User: The target is a bacterial glyoxalase/bleomycin resistance protein/dioxygenase.

Target sequence: MKRFHIALAVANLDDSIADYSRRLGQPPSAIVPGKYAMWRTDLLNFSINETPAQAGQLRHVGFEDDSAAAYSSSVDVNGLEWELFSAAEQDARIVSTYGKAVRSTPL

Starting nanobody, numbered sequentially: QVQLQESGGGLVQTGGSLRLSCKASGRSLKDFLIAWSRQAPGKQREFVASISPDEGPPYYSGSVKGRFTVSRDNAKETVYLQMNDLKPEDSAVYYCAAIDVEYFESRRRGSVYWGRGTQVTVSS

Structure prediction before any mutation:
Amino acid sequence: MKRFHIALAVANLDDSIADYSRRLGQPPSAIVPGKYAMWRTDLLNFSINETPAQAGQLRHVGFEDDSAAAYSSSVDVNGLEWELFSAAEQDARIVSTYGKAVRSTPL
Amino acid sequence: QVQLQESGGGLVQTGGSLRLSCKASGRSLKDFLIAWSRQAPGKQREFVASISPDEGPPYYSGSVKGRFTVSRDNAKETVYLQMNDLKPEDSAVYYCAAIDVEYFESRRRGSVYWGRGTQVTVSS
């Protein structure tokens, strides 16, 4: 399984979750309240972070790839960061970055 | 606000069928895009299928396309997921979600509402 990854800064997480869920036709796969959300479609791994000062900015791109042995990244000729990770590595990184917060079920 | 309740889960053998229901109360389902997602232990939620409030086509994940069918009965305030040719990898807790489509047209405030989930177990 391989998905293109896009990470975007947003001004308000809840508003963005509603807007992007409508555009993508599905709810998020992971939510960290007040901080982060992520969708996995067939082809796309789309994530957002609530950082109002940078709203609308592209943070990085990359690939979610089940064959990736570890998280890695590099910077391209234009200064854009490209990540490579598996879905399992992303899930683990969400937990380590935000604590145990990932709720796929409403509290 | 809308409240959602899933039902119809259970134990089924490989190759079998189940029909899940997502019943809404509080607000009418006609105003929502309804999505089914599922979660297996140790994994994040996976999109399964969605259906818009209008006559637009339903969407399916690649893993279920051709085997699952989503449908809507607004008079009963219920969305169904018909699951055919079930496989062990379909075992999960299945959740429905309501995405408020009115937000697209008039406001930037919106919400995603989730049900409690129903367990589906597919045995070999």

All structures and binding effects here are predictions from computer models, not measurements.

Would S111A help or hurt the interaction with the target?

Model: It is predicted to help, and becomes the running best. In the binder's CDR3, S111 only grazes target A18, and alanine has no steady contact. The pose shifts: binder Y59 gains packing on target G25 and binder R109 on target D15, while framework Q44 and R45 give up contacts. Any benefit is probably indirect.

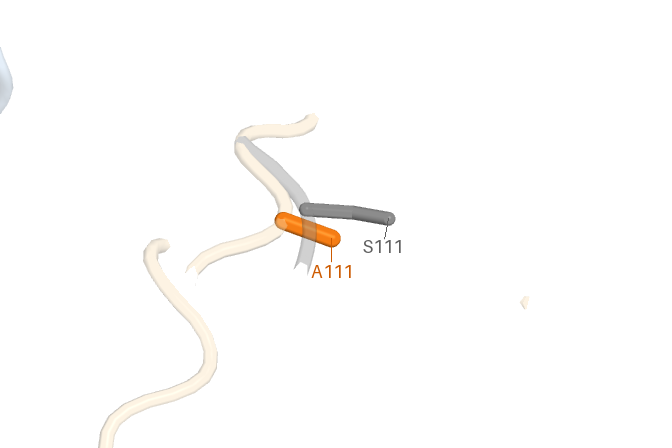
S111A with the old binder laid onto the new pose, old side chain gray and new orange; target residues, otherwise blue, are too distant to appear. Only one of the repeated predictions is pictured each time, with dashes for its possible hydrogen bonds; a bond that most other predictions lack is treated as absent in the text.

User: If we make I99V, do we lose affinity?

Model: No, we are predicted to gain it, so V99 stays. Both side chains pack on target P27 from CDR3. With valine, binder L33, Q44 and V112 also reach target Q26, A87 and I31, respectively. The smaller side chain may let the surrounding surfaces settle together.

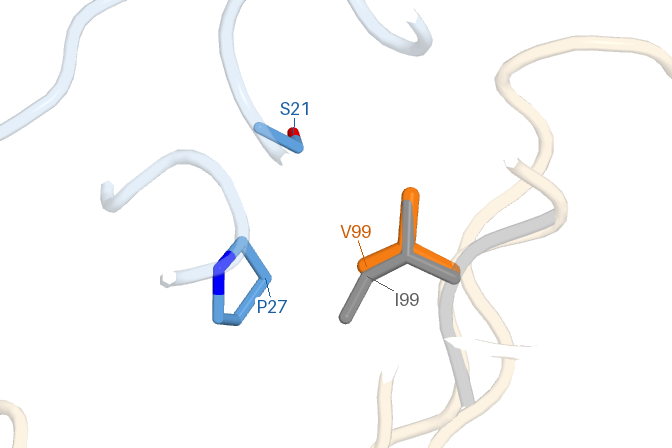
I99V with target S21 and P27.

User: Is the Y103R mutant a better binder than the running best?

Model: No, they are predicted to be on par, and Y103 stays. This CDR3 tyrosine has no steady contact, and arginine merely brushes target R22. The backbone of binder V101 gains a hydrogen bond to R22, but binder W114 loses contacts with target S104 and T105, perhaps cancelling the gain.

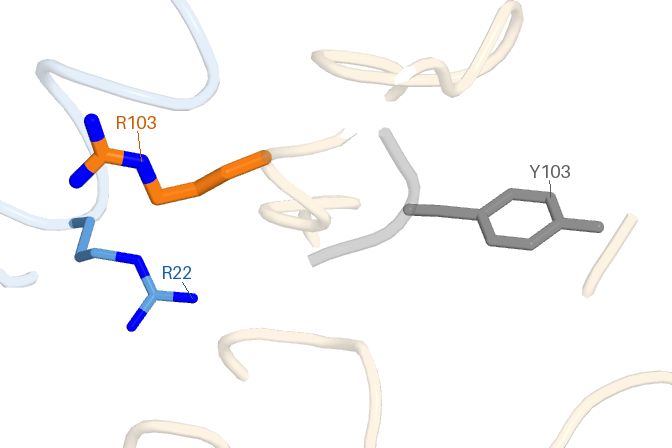
Y103R with target R22, the old binder laid onto the new pose.

User: How should L33F rank against the running best?

Model: Far below it in predicted binding. The binder's L33, in CDR1, packs on target G25 and Q26, whereas the mutant has no reliable pose. A rigid aromatic ring may be too bulky against this loop.

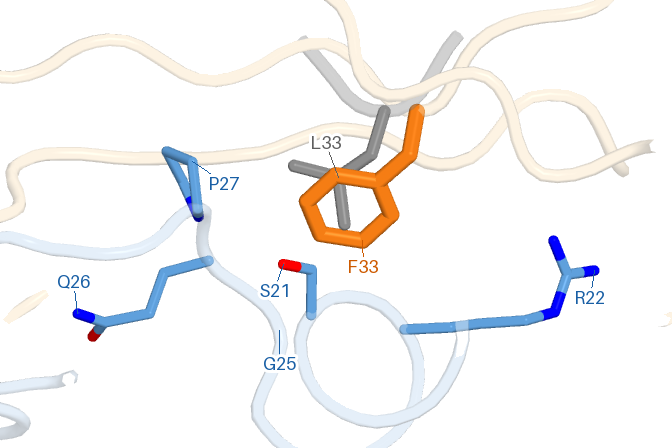
L33F with target S21, R22 and G25 to P27.

User: Does L33T retain less affinity than the running best?

Model: Yes, far less is predicted, and again no placement is convincing. Threonine is shorter and more polar, and probably cannot replace leucine's packing on target G25 and Q26. Both size and shape seem to matter, so L33 stays.

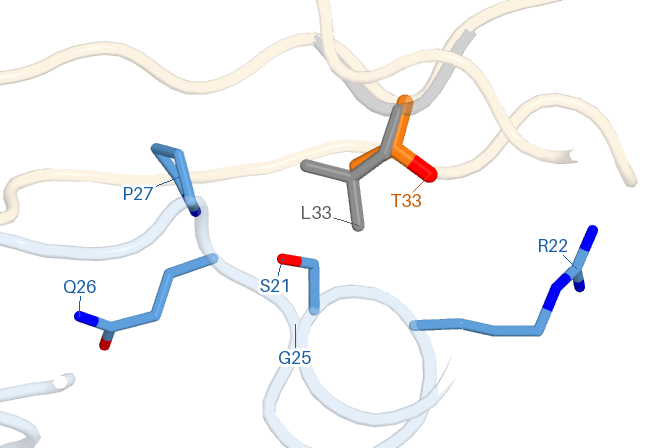
L33T laid onto the earlier design's pose, with target S21, R22 and G25 to P27.

User: Comment on whether V112I favours or disfavours binding.

Model: It is predicted to do neither, so V112 stays. This CDR3 position trades packing on target I31 for target P28, both reasonable hydrophobic partners. Binder L33, Q44 and W114 lose contacts with target Q26, A87 and S104, respectively, without an evident cost.

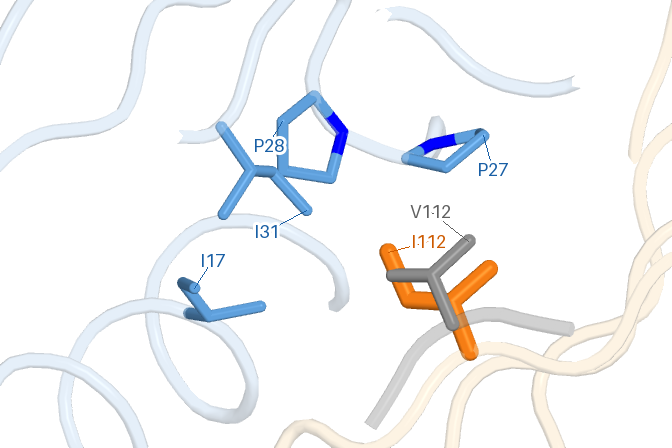
V112I with target I17, P27, P28 and I31.

User: Would S50T help or hurt?

Model: It is predicted to hurt badly. The binder's S50, in CDR2, hydrogen-bonds to the backbone of target G25. Threonine keeps a hydroxyl, yet gives no trustworthy pose, suggesting little room for its extra methyl.

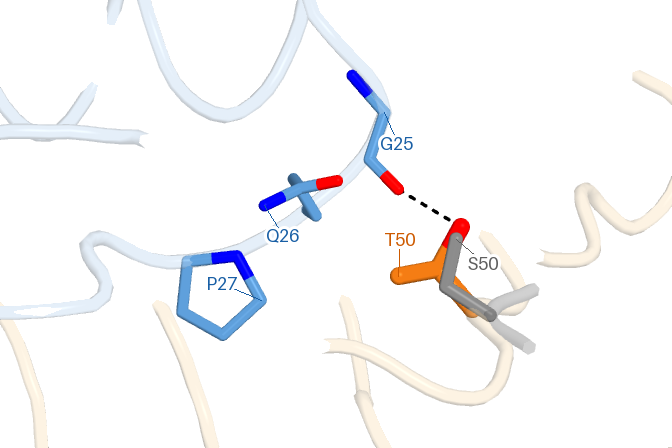
S50T with target G25, Q26 and P27.

User: If we make S50N, do we lose affinity?

Model: Yes, predicted affinity falls sharply, and the pose is uncertain. Asparagine can form hydrogen bonds, but its larger amide probably cannot match serine's approach to the target's G25 backbone. S50 stays.

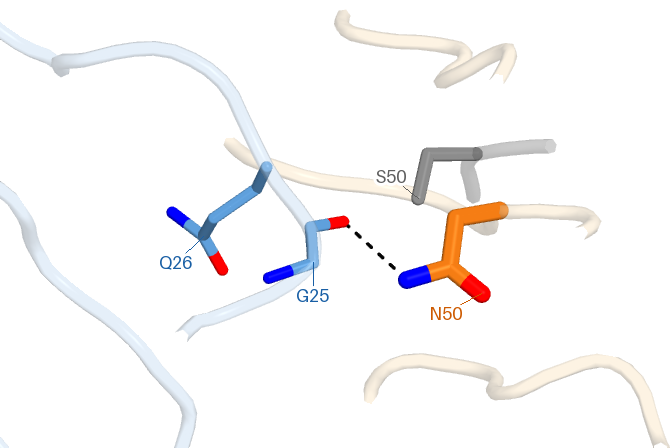
S50N with target G25 and Q26.

User: Is the E102S mutant a better binder than the running best?

Model: Yes, it is predicted to be better, and is carried forward. In CDR3, E102 forms a salt bridge with target R22, which serine hardly touches. However, binder Y103 and the V101 backbone now hydrogen-bond to R22. Binder Y59 also gains target L24, while binder Q44 leaves target A87. Removing glutamate may free the arginine for partners that suit the loop better.

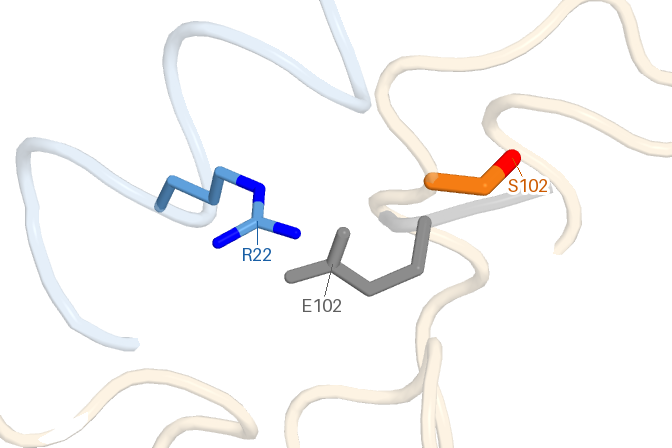
E102S with target R22.

User: How should I34V+E105R+R108S rank against the running best?

Model: Above it in predicted binding, so all three are kept. Binder positions 34 in CDR1 and 108 in CDR3 have no steady contact before or after. Nor does CDR3's E105, but R105 forms a salt bridge with target D15. Binder V112 adds packing on target P28, while binder Q44 and R45 lose contacts with target D91 and S104. A positive charge plausibly suits this acidic spot, but no mutation is tested alone, so none can take the credit.

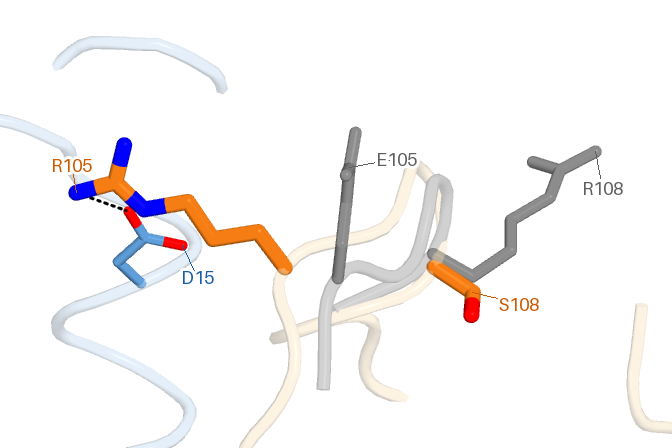
E105R and R108S with target D15.

User: Does V112A retain less affinity than the running best?

Model: No, it is predicted to retain about the same, and V112 stays. Valine packs on target P28 and I31, and its backbone hydrogen-bonds to target R103. Alanine only skims P28 and I31. Binder V99 picks up P28, and binder Q44 hydrogen-bonds to target R3 and D66, which may compensate.

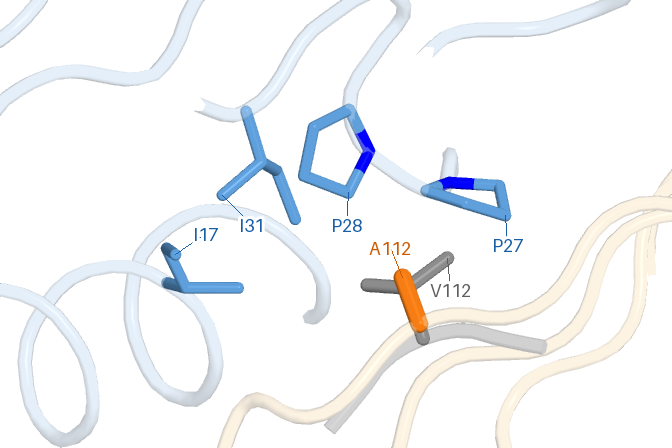
V112A with target I17, P27, P28 and I31.

User: Comment on whether L33F favours or disfavours binding in the current design.

Model: It is predicted to disfavour binding strongly. Binder L33 now packs across target G25, Q26 and P27, and phenylalanine again leaves no dependable pose. The intervening mutations apparently make no room for a ring.

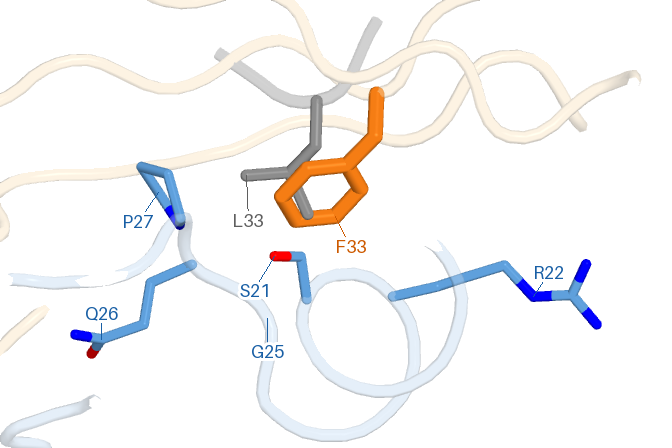
L33F in the updated binder, with target S21, R22 and G25 to P27.

User: Would D100F+S102Y+G110F help or hurt?

Model: The combination is predicted to hurt greatly and is dropped. The original CDR3 residues lightly touch the target helix: D100 at A18, S102 at A18 and R22, and G110 at D14, I17 and A18. The mutant cannot be placed with confidence. The rings may crowd the helix, or losing glycine may distort the loop, but the effects cannot be separated.

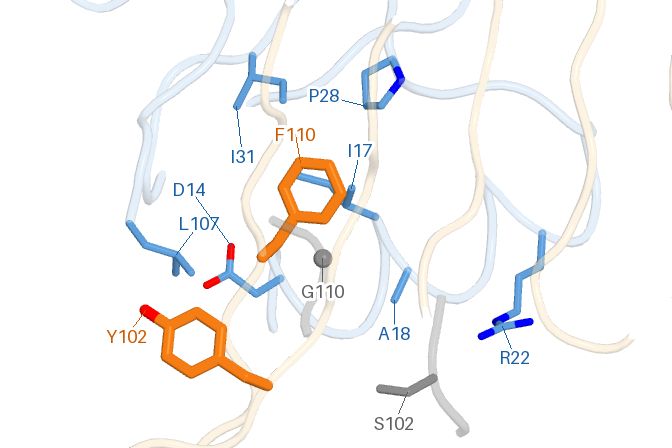
G110F and S102Y with nearby target residues, including D14, I17, A18 and R22.

User: If we make L33F+Y59L+V99L, do we lose affinity?

Model: Yes, a large loss is predicted, with no credible pose. In the running best, L33 packs on target G25 to P27, CDR2's Y59 on G25, and V99 on S21 and P27. L33F alone is enough for a large drop, so this says little about the other two mutations. None is kept.

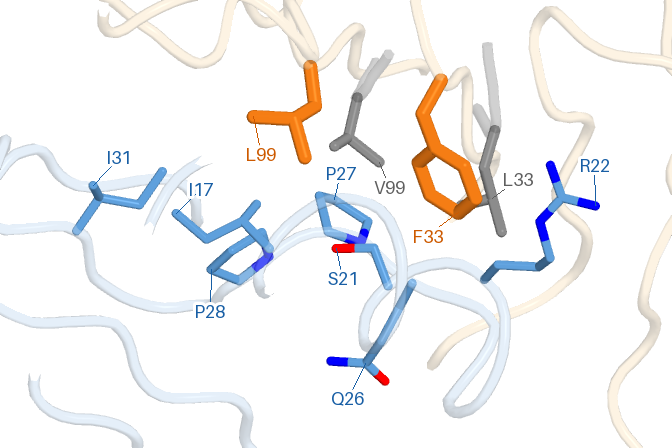
L33F and V99L with nearby target residues, including S21, Q26 and P27.

User: Is the D54G+Y103L+R109K mutant a better binder than the running best?

Model: No, they are predicted to be on par, so the running best stands. Glycine gives up the salt bridge from CDR2's D54 to target R22, and leucine keeps Y103's packing on R22 without its hydrogen bond. Lysine preserves R109's salt bridge to target D15 and packing on D15 and A18. The backbone of binder G62 gains a hydrogen bond to target D42. The lost polar contacts may be dispensable, or offset within this combination.

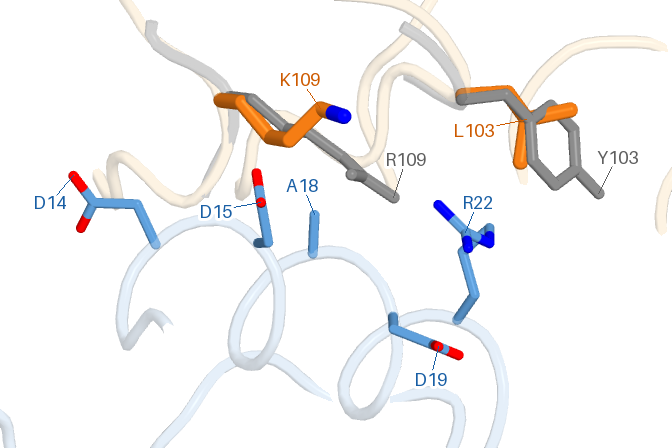
R109K and Y103L with target D14, D15, A18, D19 and R22.

User: How should L33W rank against the running best?

Model: Far below it in predicted binding, so L33 stays. Leucine's packing on target G25 to P27 gives way to an unresolved pose. Tryptophan, larger still than phenylalanine, probably overfills the site.

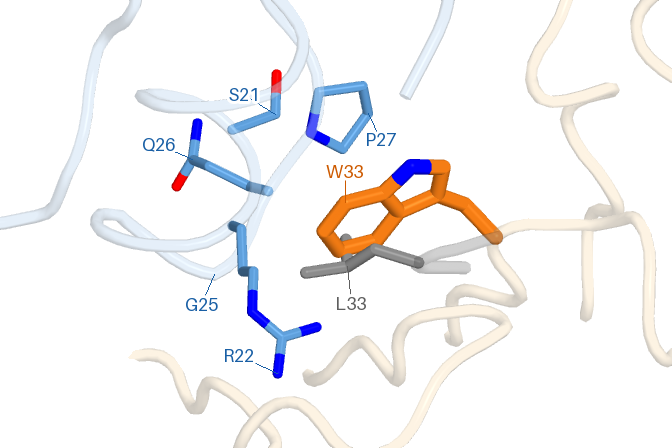
L33W with target S21, R22 and G25 to P27.

User: Which design is best overall, and what does this target want from a binder?

Model: The best carries I34V+I99V+E102S+E105R+R108S+S111A. It is predicted to bind far better than the start, with moderate confidence in the interface.

Final sequence: QVQLQESGGGLVQTGGSLRLSCKASGRSLKDFLVAWSRQAPGKQREFVASISPDEGPPYYSGSVKGRFTVSRDNAKETVYLQMNDLKPEDSAVYYCAAVDVSYFRSRSRGAVYWGRGTQVTVSS

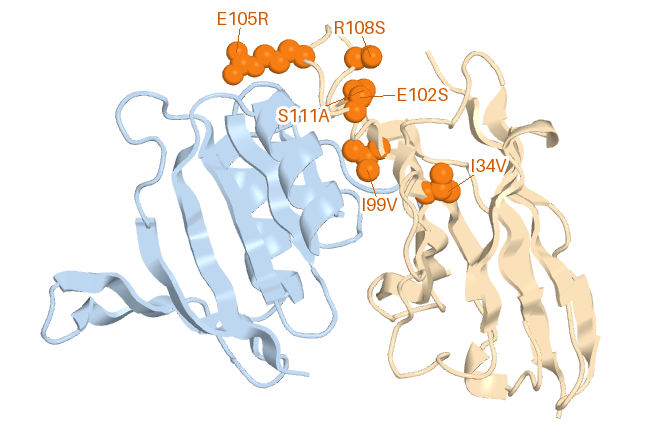
The final complex, target pale blue and binder pale orange, with side chains that differ from the start as orange spheres.

The predictions favour a close fit around the target's G25 to P27 loop: leucine at binder position 33, serine at 50 to bond with the G25 backbone, and valine over isoleucine at 99. Binder A35, F47 and Y59 add packing there, while framework R45, Y95 and W114 meet the target's tail around P106, though none of these is varied alone.

Along the target helix, they favour serine over glutamate at binder 102, with V101 and Y103 engaging target R22. Positive side chains at binder 105 and 109 pair with target D15, although their individual value is untested. Binder 111 does better as alanine than serine, 112 accepts alanine, valine or isoleucine, and 103 appears tolerant.

The predictions argue against aromatics or threonine at binder 33, threonine or asparagine at 50, and aromatics introduced together at 100, 102 and 110.